Shaping a minibinder for a Stomatobaculum acetyltransferase

This site asks a binder to handle several kinds of chemistry at once. Aromatic and aliphatic side chains lie among carboxylates, arginines and accessible backbone, so covering the greasy parts also means taking water away from polar groups that then need new partners. The target is the ribosomal protein S18-alanine N-acetyltransferase from Stomatobaculum, and the binder is a helical miniprotein of 64 residues. All the structures and binding effects described here are computed, and none is measured.

Target sequence: MSALPELRPAVAADLEAMAESERRCFPDPWSFRLLSDLLGSPYDSVFVLVSEDTLLGYVNVRVLGDEAELMRIAVVPEERGKRYGLTLLRAGLVEMCARGAEAATLEVRAGNAAAIRLYEKHGFLLAGRRKKYYENPVEDALIYWNRNLSVWKEEVTDA

Starting binder sequence: MEELLKEAKRLYPDLSPKLIRAFRFIVRKFIESGNYDGEEIIKKFKPEYEYQSKFEKHHKPGPN

In the starting model, the binder's second helix presents Lys18, Arg21 and Arg28 to the target's Glu69, Glu67 and Asp66, respectively. Its third helix lies across the target's Tyr43, Leu64 and Trp30, and its C-terminal tail runs along the target strand carrying Met71 and Ile73. Each mutant is made from, and compared with, the best design so far, which I call the working design.

The first mutant changes Ala22 to Val in the second helix and Tyr51 to Asn in the third, and the prediction places it below the starting design. Ala22 only grazes the target's Leu64, whereas Tyr51 lies against the target's Tyr43 and hydrogen bonds to its Ser41, Asp44 and Arg62. The mutant has no reliable bound model, and I cannot divide the loss between the two changes.

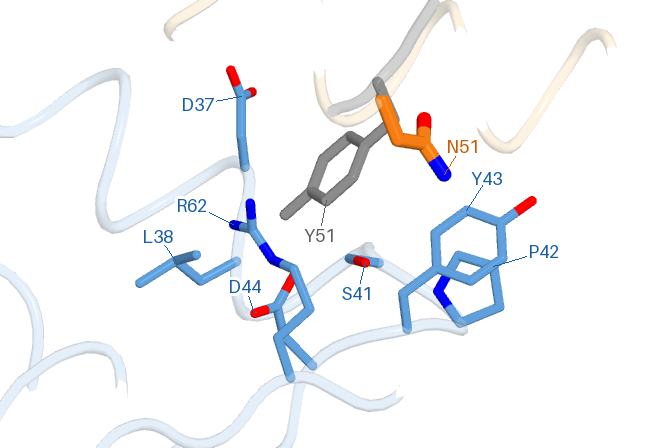
Tyr51 to Asn, overlaid on the earlier pose near target Ser41, Tyr43, Asp44 and Arg62, with the old side chain gray, the new one orange and target residues blue. Here and below, any dashes link polar atoms that lie close in one sampled model; some don't hold up in repeat predictions, and the text doesn't count them.

Changing Phe55 to His, in the third helix, sharply lowers predicted binding. The phenyl ring sits against the target's Trp30, Leu34 and Met71, and with histidine the binder cannot be placed with confidence. A smaller, more polar ring is probably a poor partner for this hydrophobic patch.

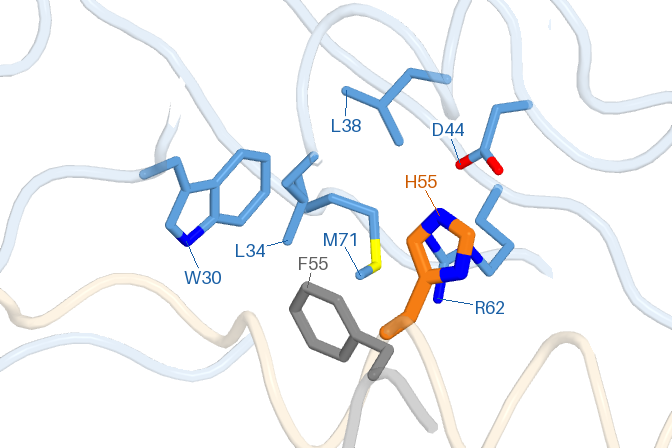
Phe55 to His, overlaid on the earlier pose beside target Trp30, Leu34 and Met71.

Think of Phe25 to Tyr, in the second helix, as an upgrade to predicted binding. Both rings rest on the target's Gly65 and Asp66, so the contacts do not explain the gain, although a hydroxyl may be comfortable beside this polar loop. Tyr25 goes into the working design.

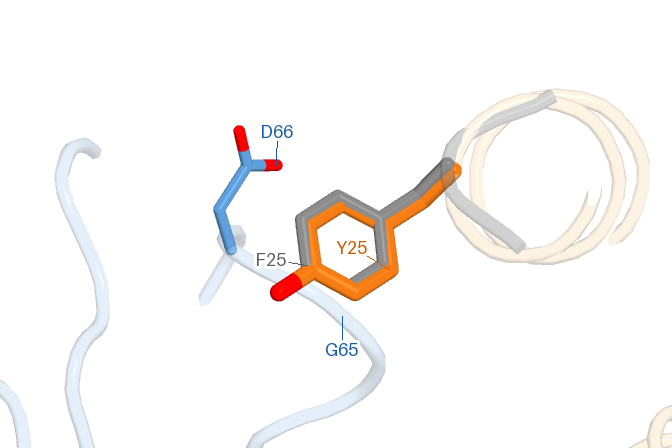
Phe25 to Tyr beside target Gly65 and Asp66.

The Asn64 to Phe mutant, set against the working design, is predicted to be a far weaker binder. This terminal asparagine touches the target's Phe26 and hydrogen bonds through its backbone to the target's Asn112. Phenylalanine gives no dependable pose, perhaps because a bulky nonpolar ring cannot sit where the small amide does.

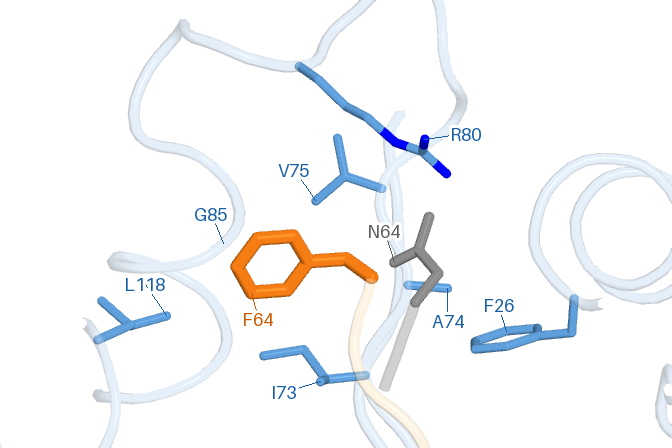
Asn64 to Phe among target Phe26, Ile73, Ala74 and Val75.

With Arg21 changed to Ile in the second helix, the calculation puts the mutant below the working design. Arginine lies against the target's Trp145 and forms a salt bridge with its Glu67. Isoleucine still touches both and adds the target's Leu64 and Ala68, but it cannot pair with a charge. The binder shifts, gaining salt bridges from its Arg24 to target Glu67 and from its Glu56 to target Arg130, while its Glu48 leaves target Tyr43 and Leu64. The new arrangement apparently does not repay what is lost.

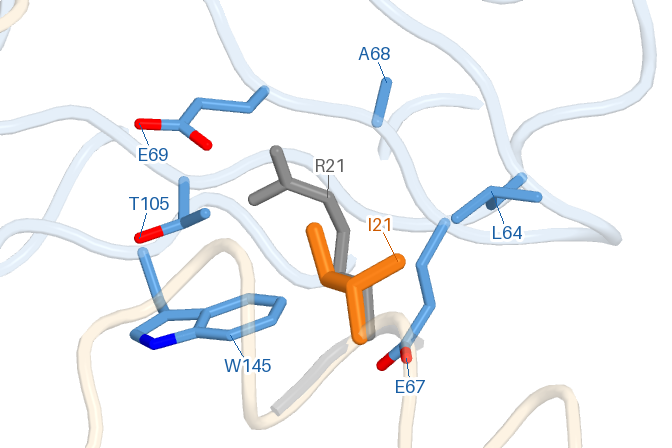
Arg21 to Ile, with the old binder overlaid on the new pose near target Leu64, Glu67 and Trp145.

Together, Tyr25 to Leu and Asn64 to Leu greatly reduce modelled binding. One removes the ring from the target's Gly65 and Asp66, and the other puts a hydrophobic group at the tail's tip, where asparagine meets the target's Phe26. No convincing complex emerges, and either change could be responsible.

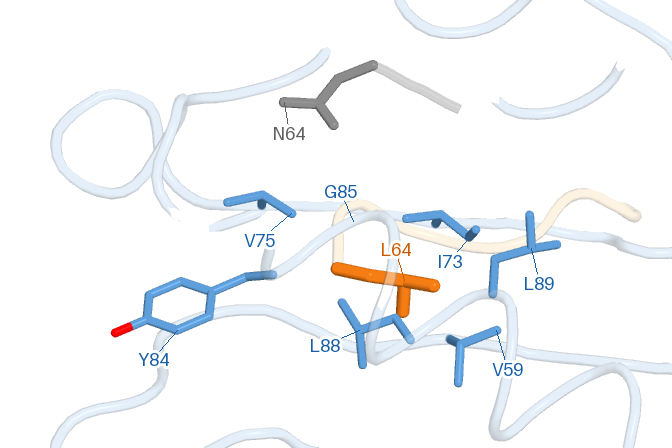
Asn64 to Leu, overlaid on the earlier pose near target Ile73, Val75 and Leu88.

Take Leu19 to Met with Lys54 to Glu as a large downgrade to expected binding. Leu19, in the second helix, has no steady contact with the target. Lys54, in the third, is near the target's Arg33, so reversing its charge might seem to relieve a repulsion. But the target's Asp37 is also nearby and could repel a glutamate. With two changes and no trustworthy pose, that remains a guess.

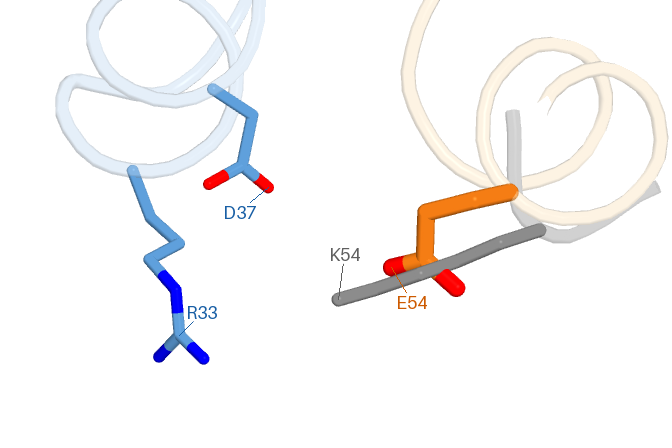
Lys54 to Glu, overlaid on the earlier pose near target Arg33 and Asp37.

The Phe55 to Asp mutant is computed to bind much more weakly than the working design. It offers a carboxylate to the target's Trp30, Leu34 and Met71, and finds no well-defined position. Read alongside histidine, this suggests that the patch needs a substantial nonpolar side chain.

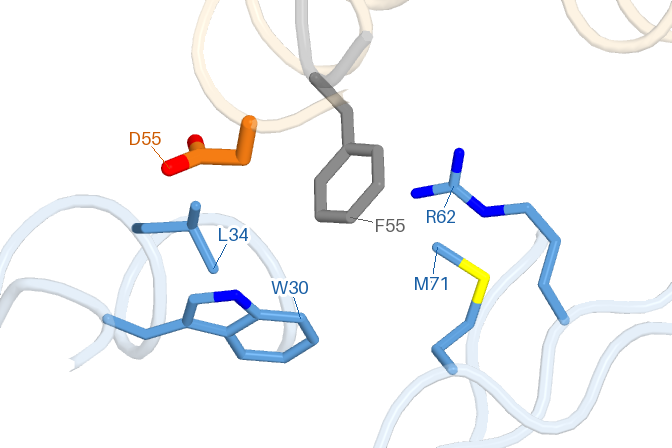
Phe55 to Asp beside target Trp30, Leu34, Arg62 and Met71.

The prediction for Lys60 to Gln, in the tail, places it far below the working design. Lysine lies along the target's Tyr133 and hydrogen bonds to that residue's backbone, while its own backbone bonds to the target's Trp30. The glutamine mutant has no secure placement. I suspect that the shorter, neutral side chain cannot hold the Tyr133 loop in the same way.

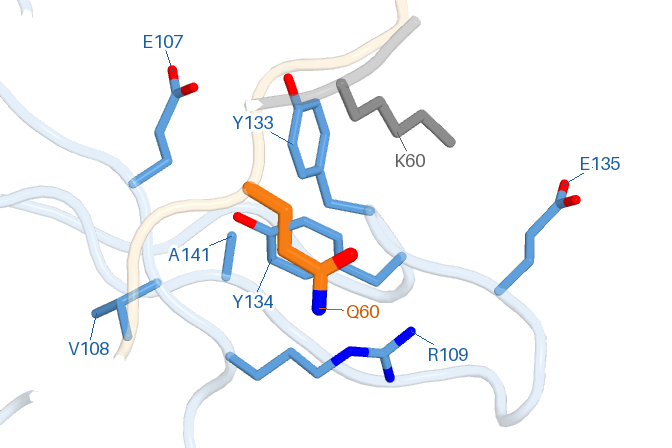
Lys60 to Gln, overlaid on the earlier pose near target Tyr133, Tyr134 and Glu135.

Here Tyr51 to Val greatly raises predicted binding. Valine gives up the hydrogen bonds to the target's Ser41, Asp44 and Arg62 and keeps only the contact with its Tyr43. Further along, binder His59 gains a hydrogen bond to target Ser31, and binder Pro61 meets target Tyr133. Perhaps tyrosine's bonds barely repay the cost of burying polar groups, and a compact hydrophobe lets the helix and tail settle better. The earlier asparagine is also small, but it is polar and comes with a second change. Val51 is carried forward.

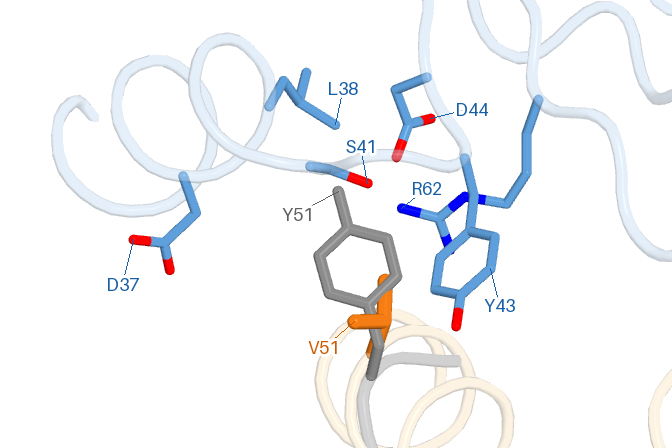
Tyr51 to Val among target Ser41, Tyr43, Asp44 and Arg62.

Think of Pro47 to Tyr with Gly62 to Gln as a severe setback for modelled binding. Pro47, in the third helix, just brushes the target's Tyr43. Gly62, in the tail, pairs backbone to backbone with the target's Met71 and also hydrogen bonds to its Arg72. A side chain might disturb that close approach, but the complex is too uncertain to inspect and neither change is isolated.

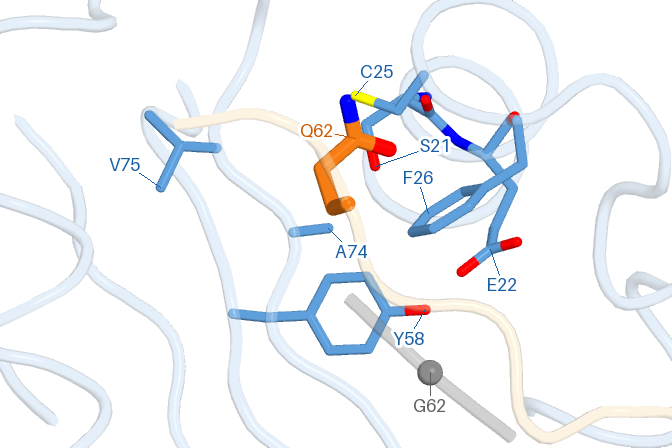
Gly62 to Gln, overlaid on the earlier pose near target Cys25, Phe26 and Ala74.

Asn64 to Phe, now tried in the presence of Val51, again gives a far weaker predicted binder. In this background asparagine nestles against the target's Cys25, Phe26 and Ala74 and hydrogen bonds to the backbone of its Ile73 and Val75. Phenylalanine loses these contacts, keeps the backbone bond to target Asn112, and lies against that residue and target Ala115. Binder His59 and Pro61 lose contacts too, which suggests that a misfit at the tip travels back along the tail.

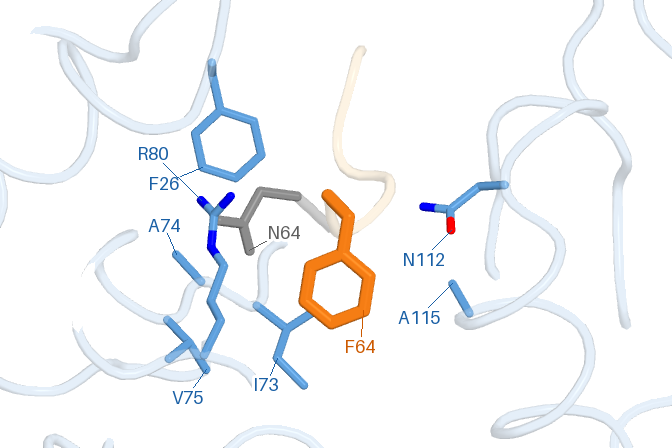
Asn64 to Phe among target Phe26, Ile73, Val75, Asn112 and Ala115.

Combining Val51 to Tyr with Gly62 to Trp puts the mutant far below the working design in the prediction. The first change undoes the favorable valine beside the target's Tyr43, and the second brings the largest side chain to the backbone pairing with its Met71. Both plausibly hurt, though there is no credible pose to show how.

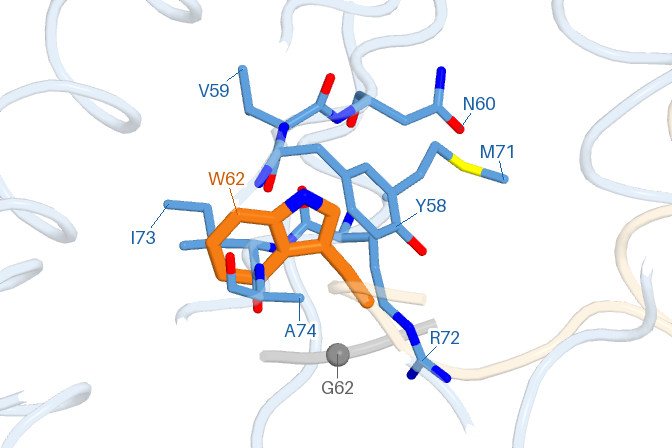
Gly62 to Trp, overlaid on the earlier pose near target Met71, Arg72 and Ile73.

At the binder's N terminus, Met1 to Glu lowers computed binding. Neither residue makes a lasting contact with the target, so the interface offers no explanation.

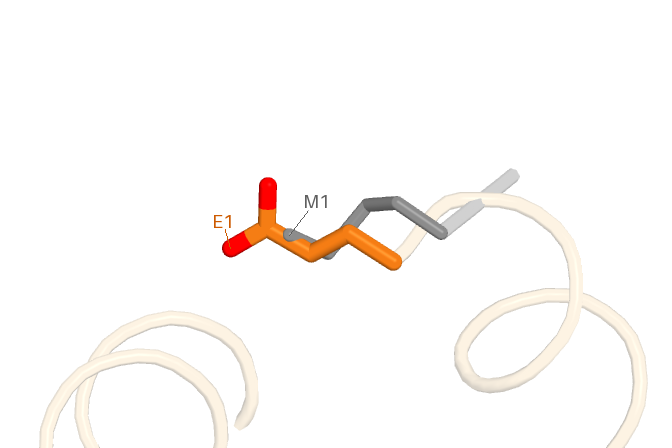
Met1 to Glu, with no target residue close enough to draw.

Count Ile31 to Glu with Glu48 to Met as an upgrade to expected binding. Position 31, in the second helix, has no steady target contact either way. In the third helix, Met48 lies against the target's Tyr43 and Leu64 as glutamate does, and adds a hydrogen bond from its backbone to that tyrosine, while binder His59 loses its bond to target Ser31. An uncharged, flexible chain probably suits these neighbors better, but the gain belongs to the pair, and both changes join the working design.

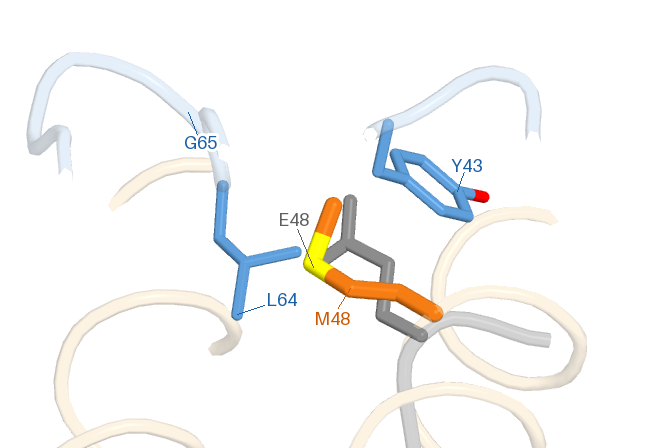
Glu48 to Met beside target Tyr43, Leu64 and Gly65.

The Gly62 to Glu mutant, set against this working design, is a weaker binder in the model. Glutamate keeps glycine's backbone bonds, adds salt bridges to the target's Arg72 and Arg109, and touches its Phe26 and Tyr134. Upstream, however, binder His59 comes away from target Trp30 and Ser31, and binder Lys60 loses its backbone bond to that tryptophan. Making room for the side chain seems to cost more than the new contacts return.

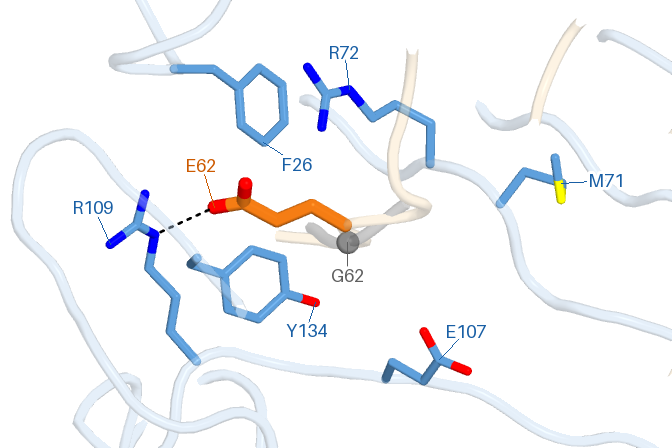
Gly62 to Glu among target Phe26, Met71, Arg72, Arg109 and Tyr134.

Changing Met48 to Glu and Val51 to Tyr restores two starting residues, and the calculation places the result far below the working design. Tyrosine recovers its hydrogen bonds to the target's Ser41, Asp44 and Arg62, but position 48 loses its backbone bond to target Tyr43. Binder His59 leaves target Ser31, and binder Pro61 trades target Glu107 and Tyr133 for Glu69. Although the two changes act together here, this fits the idea that the third helix influences how the tail sits.

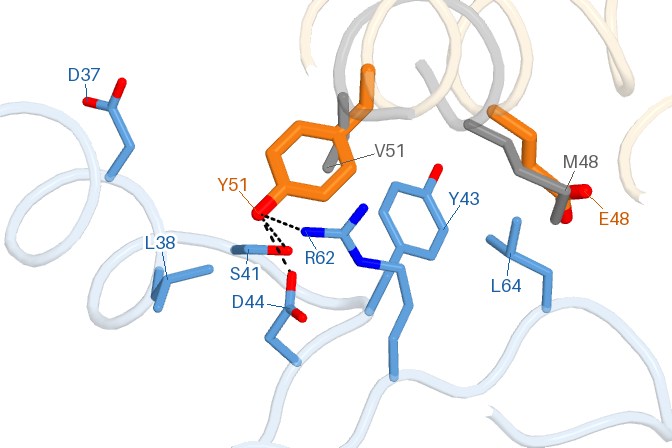
Val51 to Tyr and Met48 to Glu near target Ser41, Tyr43, Asp44, Arg62 and Leu64.

The best design overall therefore carries Phe25 to Tyr, Ile31 to Glu, Glu48 to Met and Tyr51 to Val. It is predicted to bind far better than the start, and its interface is modelled with confidence.

Final binder sequence: MEELLKEAKRLYPDLSPKLIRAFRYIVRKFEESGNYDGEEIIKKFKPMYEVQSKFEKHHKPGPN

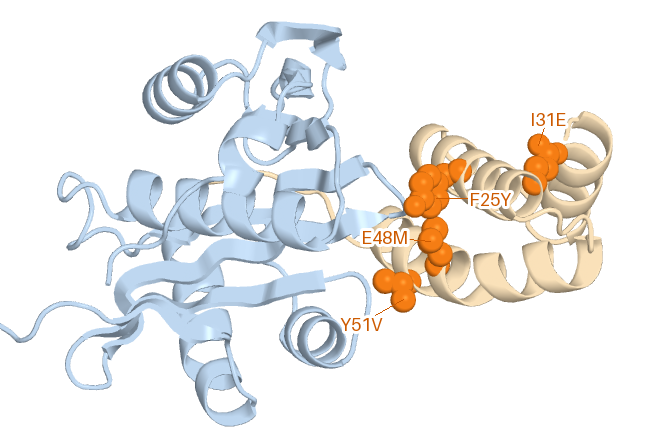
The final complex, with the target pale blue, the binder pale orange and the side chains that differ from the start as orange spheres.

For this target, the predictions favor a second helix that meets the acidic stretch with positive charge. Arginine is preferred to isoleucine at binder position 21, and tyrosine to phenylalanine at 25. The binder's Lys18 and Arg28 also form salt bridges, though neither is tested. On the third helix, the predictions favor a largely nonpolar face: Phe55 against the target's Trp30, Leu34 and Met71, a compact Val51 against its Tyr43, and Met48, whose benefit is seen only together with Glu31. The binder's Lys54 pairs with target Asp37 in the final model and looks worth keeping.

In the binder's tail, the predictions favor a long, basic Lys60, a bare Gly62 and a small, polar Asn64. They argue against polar replacements at 55, a return to tyrosine at 51, side chains at 62 and bulky hydrophobes at 64. An added hydrogen bond or salt bridge should be weighed against what happens to the rest of the interface, especially the seating of the tail.